# Editing a nanobody against a hemerythrin domain protein

The target is a hemerythrin domain-containing protein from Mesorhizobium. Its binding site in this study is a mostly helical surface, where nonpolar side chains lie among charged and polar ones. The binder is a nanobody, a single antibody domain with three binding loops called CDR1, CDR2 and CDR3. All structures and changes in binding described here are computed predictions, not measurements.

Target sequence: MVACVCKAGEQTPCVQLSLVYAEKAYLCDQLESIADSLPYRVCRLDCIRIASRLLPLLRESHRYEEEVLFPIFERQSDVHPMRRATVLRLKSEHMYDEGAAEQICEHLLWIGHGGEIDNPEALGFMLRAFFDTVRRHIAFEREFVLPAAITEPQQDAKSSG

Starting nanobody: QLQLVESGGGLVQAGGSMRLSCAASGTSITKYMGWHRQAPGKQRELVARIFGDVAVYDDSVKGRFTISRDNTKNTVYLQMNSLKVEDTAVYYCAAAESVAVLFSQENDYYWGQGTQVTVSS

Modelled complex:
């Protein structure tokens, strides 16, 4: 099910995901800045900007990764038998990260529209758990999943002859 | 409202070099920027794009073109070396608020007005 994954970019090489990882890392840095600014120095405009970008980027990129990148990564499973389990774990992390991002975006929008921060310690912990988790997730994909998918031979249907 | 202004185009002999600039102004913070080009009678095509310091290039320009940005000036550059006649085109700066546009069915890019690059033999 890869037909609707990418309208504007190249579909076969997943090199464009390096841009996605760069933006996710940047958003993590911005979330860390928000966490460090709690409770009294928070930039409310930054909260709105992060909330408008975070969840759409995660949902769209996770869909592309699961529909395009991970199947390519799994094609060499006879040589790399643990890749199936790795993909299942990464998909589970996607679900958890999207759920956490939904909660974070609700808090950021509340703050961005002038709301009071009722429990800044809890918010700070939530933000740090999230961005540390995302940083580790994208580091793994960038270092091991994407390079393998780009450099290893592909098993396209046309090669079955 | 984001506005993009390209500069630096002109006439250059084959084998030469040229540097394009694109200044972004407005209220938006655009970390995702890129260059496209449109040769006479052809469709607009991607040349290079950058988020922060991470760049991706079309195969036709790899090794000859370098995209970069100056974080202090909200400006992106395209250094074009070893220019060929087929590089002749109008070059357009593009920007988006997020790389999520790579996955969208809508065109959410902001575009500059373009700058002409002409490579003579």
């Amino acid at each position: 099910m890869v037909a609707c994954v990418c309208k504007a970019g190249e579909q076969t090489p997943c090199v464009q995901l390096s841009l996605v990882y760069a933006e996710k890392a940047y958003l993590c840095d911005q979330l860390e800045s928000i966490a460090d600014s709690l409770p009294y120095r928070v930039c409310r405009l930054d909260c709105i900007r992060i909330a408008s970008r975070l969840l759409p980027l995660l949902r769209e990129s996770h869909r592309y990764e699961e529909e395009v990148l991970f199947p390519i990564f799994e094609r060499q499973s006879d040589v790399h038998p643990m890749r199936r389990a790795t993909v299942l774990r990464l998909k589970s992390e996607h679900m958890y990260d999207e759920g956490a991002a939904e909660q974070i975006c609700e808090h950021l929008l509340w703050i961005g529209h002038g709301g009071e921060i009722d429990n800044p310690e809890a918010l700070g912990f939530m933000l740090r758990a999230f961005f540390d988790t995302v940083r580790r997730h994208i580091a793994f994909e960038r270092e091991f999943v994407l390079p393998a998918a780009i450099t290893e031979p592909q098993q396209d249907a046309k090669s079955s002859g | 409202q984001l506005q993009l202004v390209e500069s630096g185009g002109g006439l250059v002999q084959a084998g030469g070099s040229m540097r394009l600039s694109c200044a972004a102004s407005g209220t938006s913070i655009t970390k995702y920027m890129g260059w496209h080009r449109q040769a006479p009678g052809k469709q607009r095509e991607l040349v290079a794009r950058i988020f922060g310091d991470v760049a991706v290039y079309d195969d036709s320009v790899k090794g000859r073109f370098t995209i970069s940005r100056d974080n202090t000036k909200n400006t992106v550059y395209l250094q074009m070396n070893s220019l060929k006649v087929e590089d002749t085109a109008v070059y357009y700066c593009a920007a988006a608020e997020s790389v999520a546009v790579l996955f969208s069915q809508e065109n959410d890019y902001y575009w500059g007005q373009g700058t002409q690059v002409t490579v003579s033999s």

Residues are numbered sequentially along each chain, not by an antibody scheme. In the starting model, the nanobody's CDR2 lies against target residues including Q16, L19, A22 and Y26, and CDR1 also reaches Y26. CDR3 covers the target's L19, V20 and E23 and extends to a second helical stretch bearing L57, E60, S61 and Y64. Each trial edits the best design so far and is ranked against it.

## 1. What does L102I+F103W do to the interface?

Predicted affinity falls sharply. Both positions are in CDR3, where L102 rests against the target's Q16 and L19, and F103 sits among its L17, V20, E60, S61 and Y64. After the edits, the nanobody cannot be placed reliably on the target.

Both swaps look conservative, but isoleucine branches closer to the backbone than leucine, and tryptophan is larger than phenylalanine. Either change of shape could spoil a close fit.

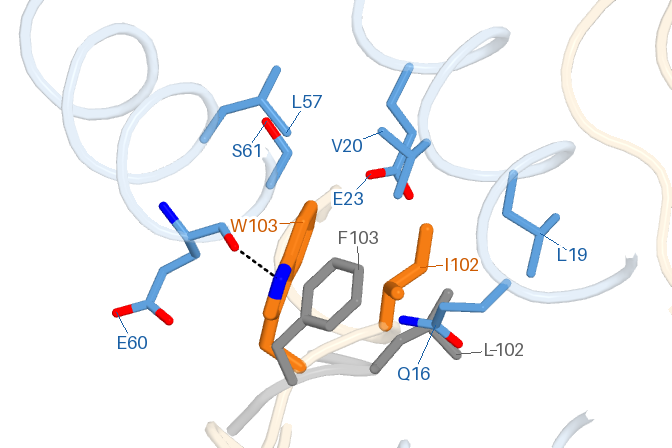
F103W and L102I are shown near target residues Q16, L19, V20, E60 and S61, with old side chains in gray, new ones in orange and the target's in blue. Throughout, dashed lines are the polar contacts of just the one model drawn; the description keeps to bonds found in a majority of the models.

## 2. How does Y32R+V99D fare?

This variant ranks far worse than the start. Y32 in CDR1 only grazes the target's L19, while V99 in CDR3 nestles against L19, V20 and E23 and makes a backbone hydrogen bond to E23.

The variant has no dependable binding geometry, so its contacts are unknown. Aspartate would bring a negative charge beside a glutamate and onto a nonpolar patch, a plausible penalty, though the arginine may contribute too.

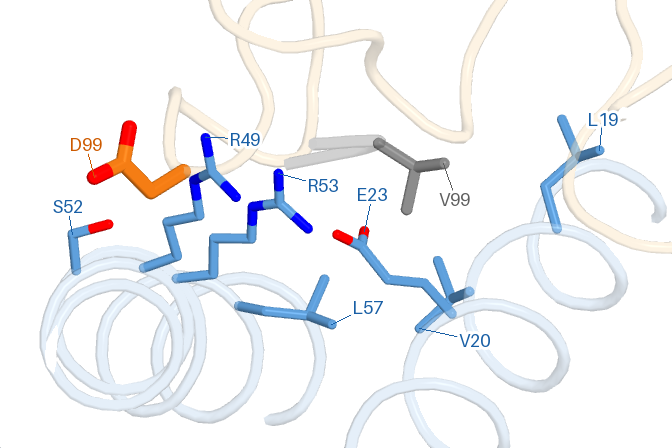
V99D is shown with the variant laid onto the earlier design's pose, near target residues L19, V20, E23, R53 and L57.

## 3. What happens with E97D+F103L?

The pair is predicted to weaken binding greatly. E97 in CDR3 has only glancing contact with the target's E23 and R53, whereas F103 reaches both helical stretches. With the edits, no convincing complex emerges. Leucine is nonpolar but lacks the broad, flat ring of phenylalanine, so it may fill that space poorly. The shorter acid at position 97 cannot be ruled out as a cause.

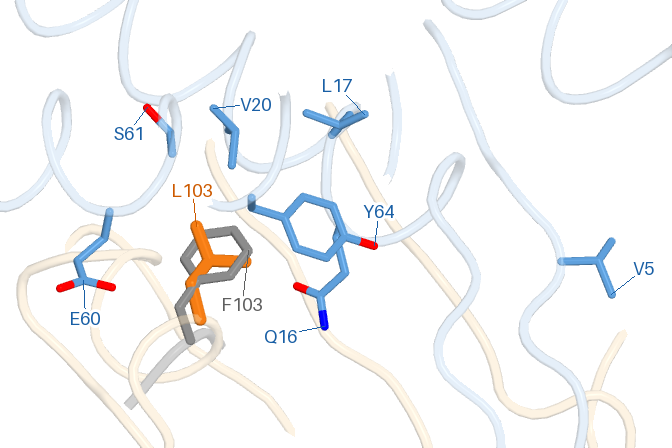
F103L is shown among target residues L17, V20, E60, S61 and Y64.

## 4. Where does A100S+F103L rank?

It ranks far worse, and the start remains the best design so far. A100 in CDR3 touches the target's L57, and serine would add a polar hydroxyl at that nonpolar contact. The variant's placement is too uncertain to read new contacts from it. F103L has now fared badly with different partners, which casts suspicion on the loss of the ring without isolating it.

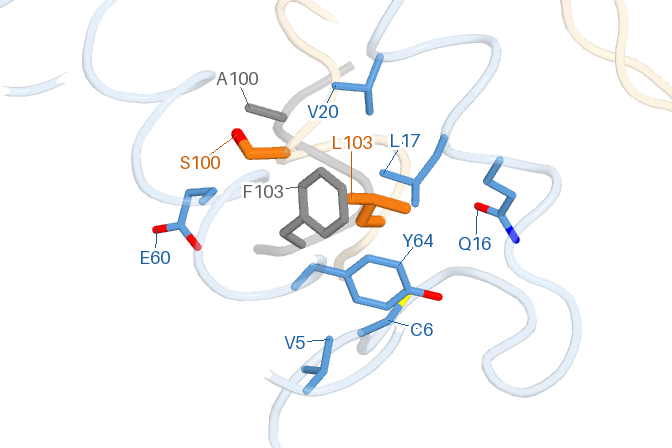
F103L and A100S are shown with the variant laid onto the earlier design's pose, alongside target residues L17, V20, E60 and Y64.

## 5. What is the effect of I50V+E106Q?

These edits are predicted to be about neutral, and neither is carried forward. Position 50 in CDR2 just brushes the target's L19, whether it holds isoleucine or valine. In CDR3, E106 has no lasting contact, while Q106 makes a backbone hydrogen bond to the target's K7. The nanobody's V56 also gains contact with the target's V15. Extra contacts in a model do not necessarily bring a better rank.

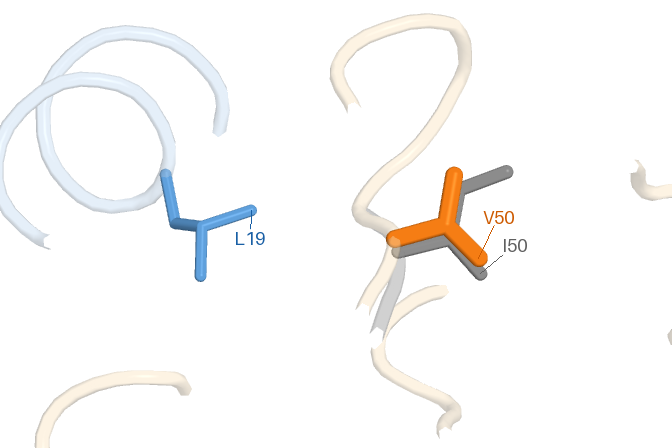
I50V is shown beside the target's L19.

## 6. How does the design respond to T30D?

Predicted affinity rises, making this the best design so far. T30 in CDR1 has no stable contact with the target. D30 lies against the target's Y26 and engages R53 through both a salt bridge and a backbone hydrogen bond.

Because the edit comes alone, the gain belongs to it. The likely reason is that a previously idle position now offers a negative charge to a positive side chain on the target.

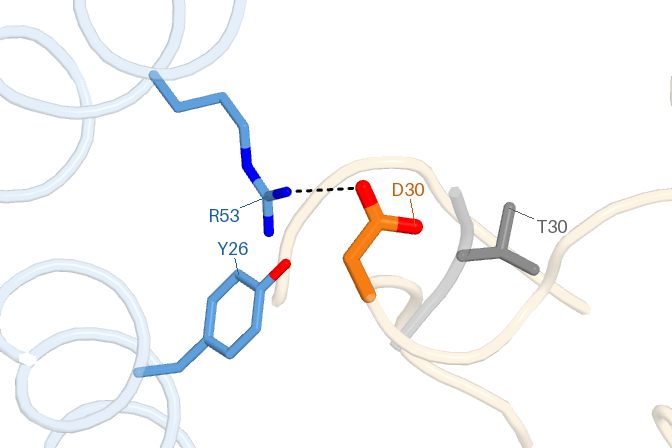
T30D is shown with the target's Y26 and R53.

## 7. What does V99L change?

The edit is predicted to be strongly deleterious. V99 fits against the target's L19, V20 and E23, with a backbone hydrogen bond to E23, but L99 holds no consistent contact at all. The nanobody shifts, and other interactions go too: its D30 leaves the target's Y26, its V54 leaves S18, and its E97 loses a backbone hydrogen bond to R53.

Leucine is only one carbon larger than valine and branches farther out. The result suggests that this spot selects for size and shape as well as nonpolar character.

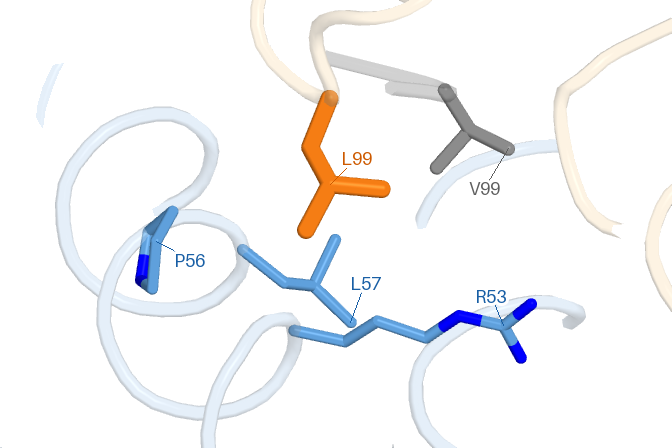
V99L is shown with the old binder laid onto the new pose, near target residues R53, P56 and L57.

## 8. How does F103P compare?

Predicted affinity drops steeply. In the best design so far, F103 contacts the target's Q16, V20 and Y64, and with proline there is no trustworthy bound arrangement. This single edit shows that position 103 matters in its own right. Proline removes the aromatic ring and also constrains the backbone, so lost packing and a distorted CDR3 are both possible causes.

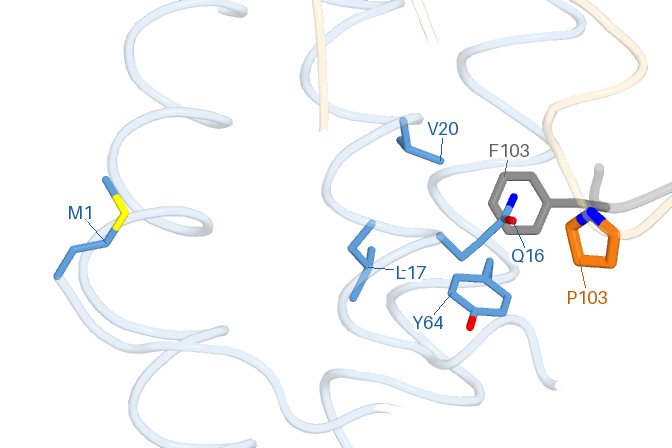
F103P is shown near target residues Q16, L17, V20 and Y64.

## 9. What comes of R49N+A100N?

The variant ranks far worse. Before the edits, the nanobody's R49 in CDR2 lies along the target's Q16 and L19, and A100 meets L57. Neither asparagine keeps a regular contact. The nanobody moves, and its D30 loses the backbone hydrogen bond to the target's R53.

Asparagine may be too short to replace arginine and too polar to replace alanine beside a leucine, but the two effects cannot be separated.

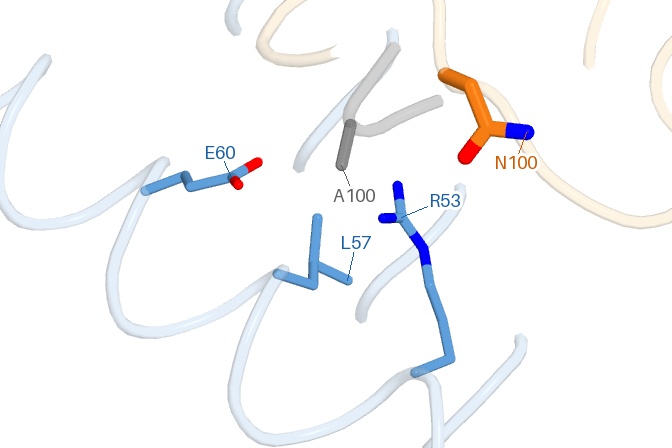
A100N is shown with target residues R53, L57 and E60.

## 10. What happens with Y32L+V56P?

Together they are predicted to strengthen binding, and both join T30D in the best design so far. Where Y32 only skims the target's L19, L32 settles against it. In CDR2, P56 keeps the contacts that valine makes with the target's V15 and L19.

Closer leucine-to-leucine packing is an appealing explanation, although neither edit is tested alone. The binding geometry also changes, costing the nanobody its D30 salt bridge to R53 and its R49 contact with L19, so the gain is the net result of several changes.

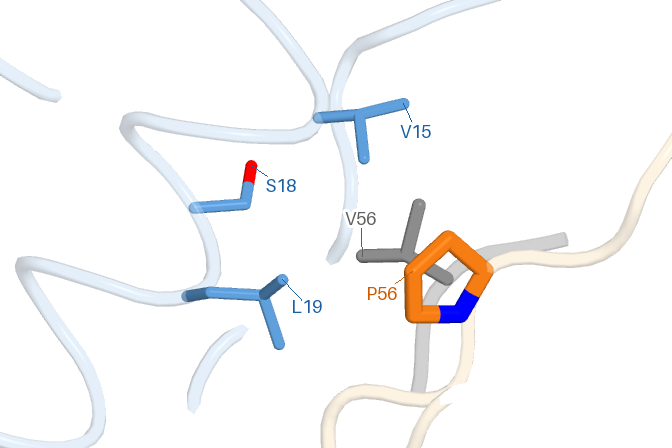
V56P is shown beside target residues V15, S18 and L19.

## 11. How does F51N+L102Q fare?

A large fall in predicted affinity follows. F51 in CDR2 spreads over the target's A22, E23 and Y26, and L102 in CDR3 touches L19. The edited nanobody finds no reliable position on the target. Both edits replace a nonpolar side chain with a polar amide, which probably gives up favorable packing and is costly to bury without a hydrogen-bond partner.

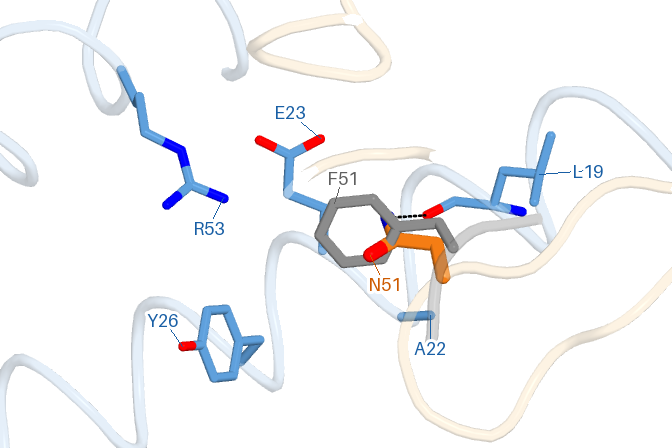
F51N is shown near target residues A22, E23 and Y26.

## 12. Where does S28I+P56V rank?

It ranks better and becomes the best design so far. Position 28 in CDR1 makes no persistent contact as either serine or isoleucine. Position 56 returns to its starting valine and still touches the target's V15 and L19, so contacts at the edited positions do not explain the gain.

Elsewhere, the nanobody resettles. Its D30 regains the salt bridge to the target's R53, its R49 hydrogen-bonds to Q16 and meets L19 again, and its F103 loses contact with Q16. An indirect effect on loop shape is plausible, from either edit.

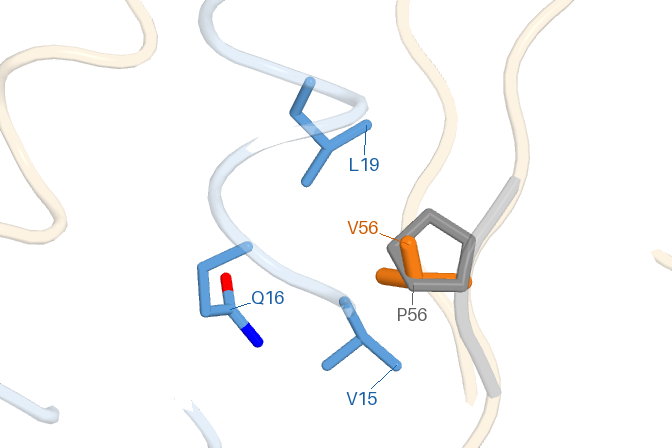
P56V is shown with the old binder laid onto the new pose, beside target residues V15, Q16 and L19.

## 13. What is the effect of D30K+E97W?

This combination is predicted to weaken binding. K30 retains the contact with the target's Y26 and the backbone hydrogen bond to R53, but the salt bridge is gone, and its positive charge sits near the target's own R49. W97 keeps the backbone hydrogen bond that E97 makes to R53.

Backbone bonds can survive a change of side chain, while a salt bridge depends on its charge. The reversal at position 30 is therefore the likelier cause, though the tryptophan may play a part.

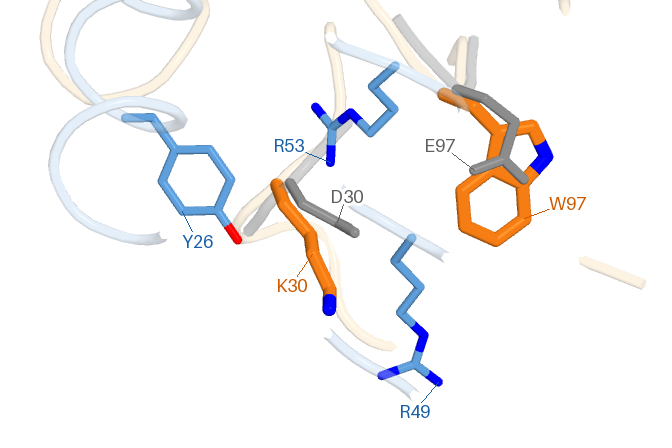
D30K and E97W are shown with the target's Y26, R49 and R53.

## 14. What does F51S+S98R do?

These edits are predicted to be highly deleterious. F51 covers the target's A22, E23 and Y26, while S98 in CDR3 hydrogen-bonds to E23. No credible bound structure is found for the variant.

Arginine could in principle pair with that glutamate, but it may be too bulky for a space that suits serine. This is also another poor result for a variant lacking the F51 ring, again with a second edit clouding the cause.

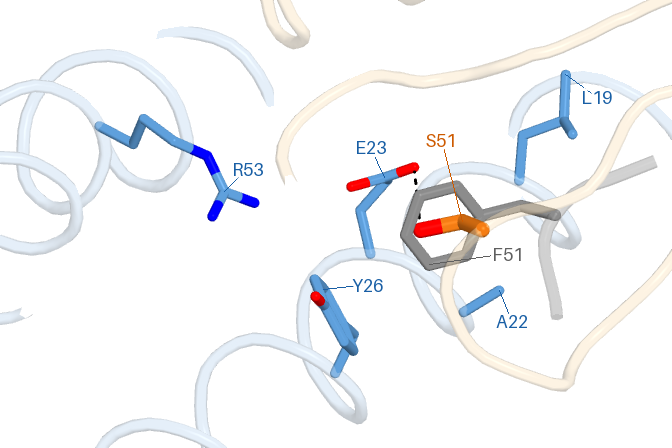
F51S is shown among target residues L19, A22, E23 and Y26.

## 15. How does R49I+V99M compare?

It ranks far worse than the best design so far. The nanobody's R49 hydrogen-bonds to the target's Q16 and leans on L19, and V99 occupies its place against L19, V20 and E23. The edited complex is too uncertain for contacts to be assigned. Isoleucine cannot form a side-chain hydrogen bond, and methionine is longer than valine. A poor fit at position 99 would agree with V99L, but either edit could be responsible.

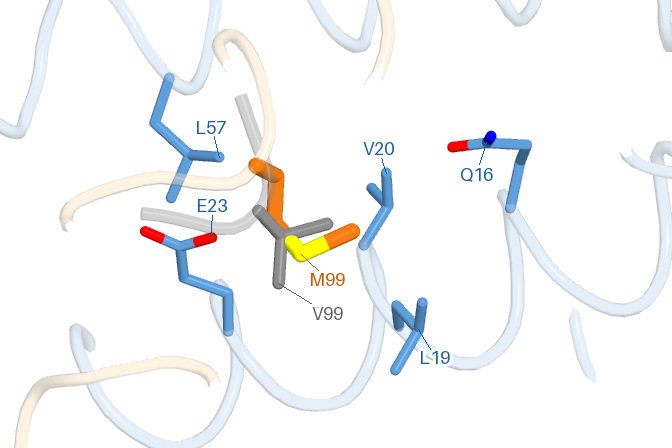
V99M is shown near target residues L19, V20, E23 and L57.

## 16. What comes of V56I?

Predicted affinity is essentially unchanged, so valine stays. Isoleucine touches the same target residues, V15 and L19. This CDR2 position appears to have room for an extra carbon without gaining anything from it.

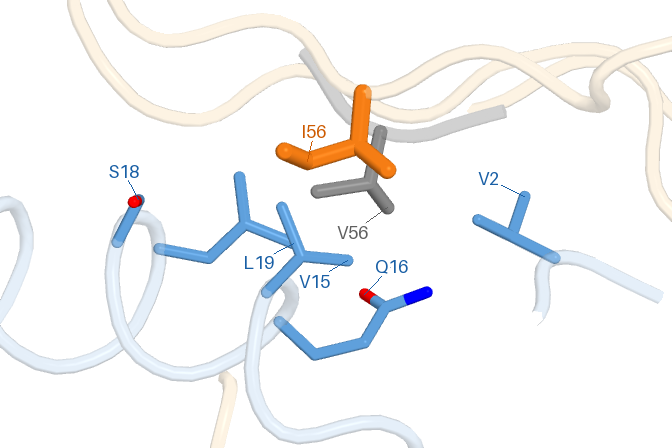
V56I is shown beside target residues V15, Q16, S18 and L19.

## The resulting design and what the target wants

The best design overall comes from trial 12 and ranks far better than the start. It carries S28I+T30D+Y32L, all in CDR1, and its interface is predicted with confidence.

Final nanobody: QLQLVESGGGLVQAGGSMRLSCAASGTIIDKLMGWHRQAPGKQRELVARIFGDVAVYDDSVKGRFTISRDNTKNTVYLQMNSLKVEDTAVYYCAAAESVAVLFSQENDYYWGQGTQVTVSS

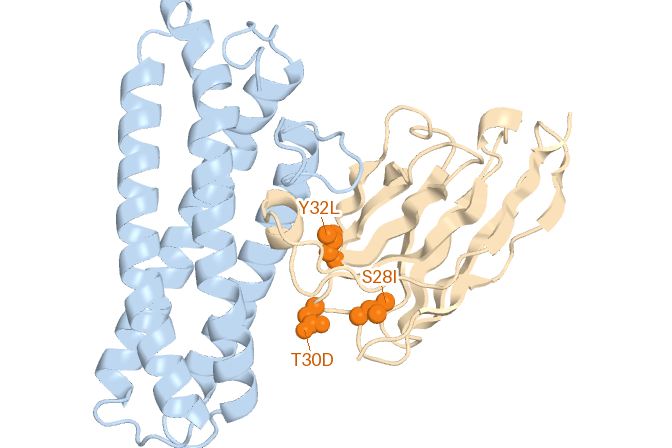
The whole final complex is shown with the target in pale blue, the nanobody in pale orange and the side chains that differ from the start as orange spheres.

The predictions favor a closely fitted nonpolar core. The clearest cases are a compact valine at nanobody position 99, against the target's L19, V20 and E23, and a phenylalanine at 103, against V20, E60, S61 and Y64. Paired edits give less direct support for an aromatic ring at 51 beside the target's Y26, a small alanine at 100 beside L57, and leucine at 32 against L19. Position 56 is more tolerant, with valine, isoleucine and proline all reaching the target's V15 and L19.

Around that core, the predictions favor matched polar partners, most clearly an aspartate at nanobody position 30 facing the target's R53. The best design also keeps hydrogen bonds from its R49 to the target's Q16 and from its S98 to E23, although neither position is tested alone.

They argue against a positive charge at position 30, polar replacements in the nonpolar core, longer side chains at 99 and giving up the phenylalanine at 103. On this surface, even a swap as modest as valine to leucine can cost a great deal of predicted affinity.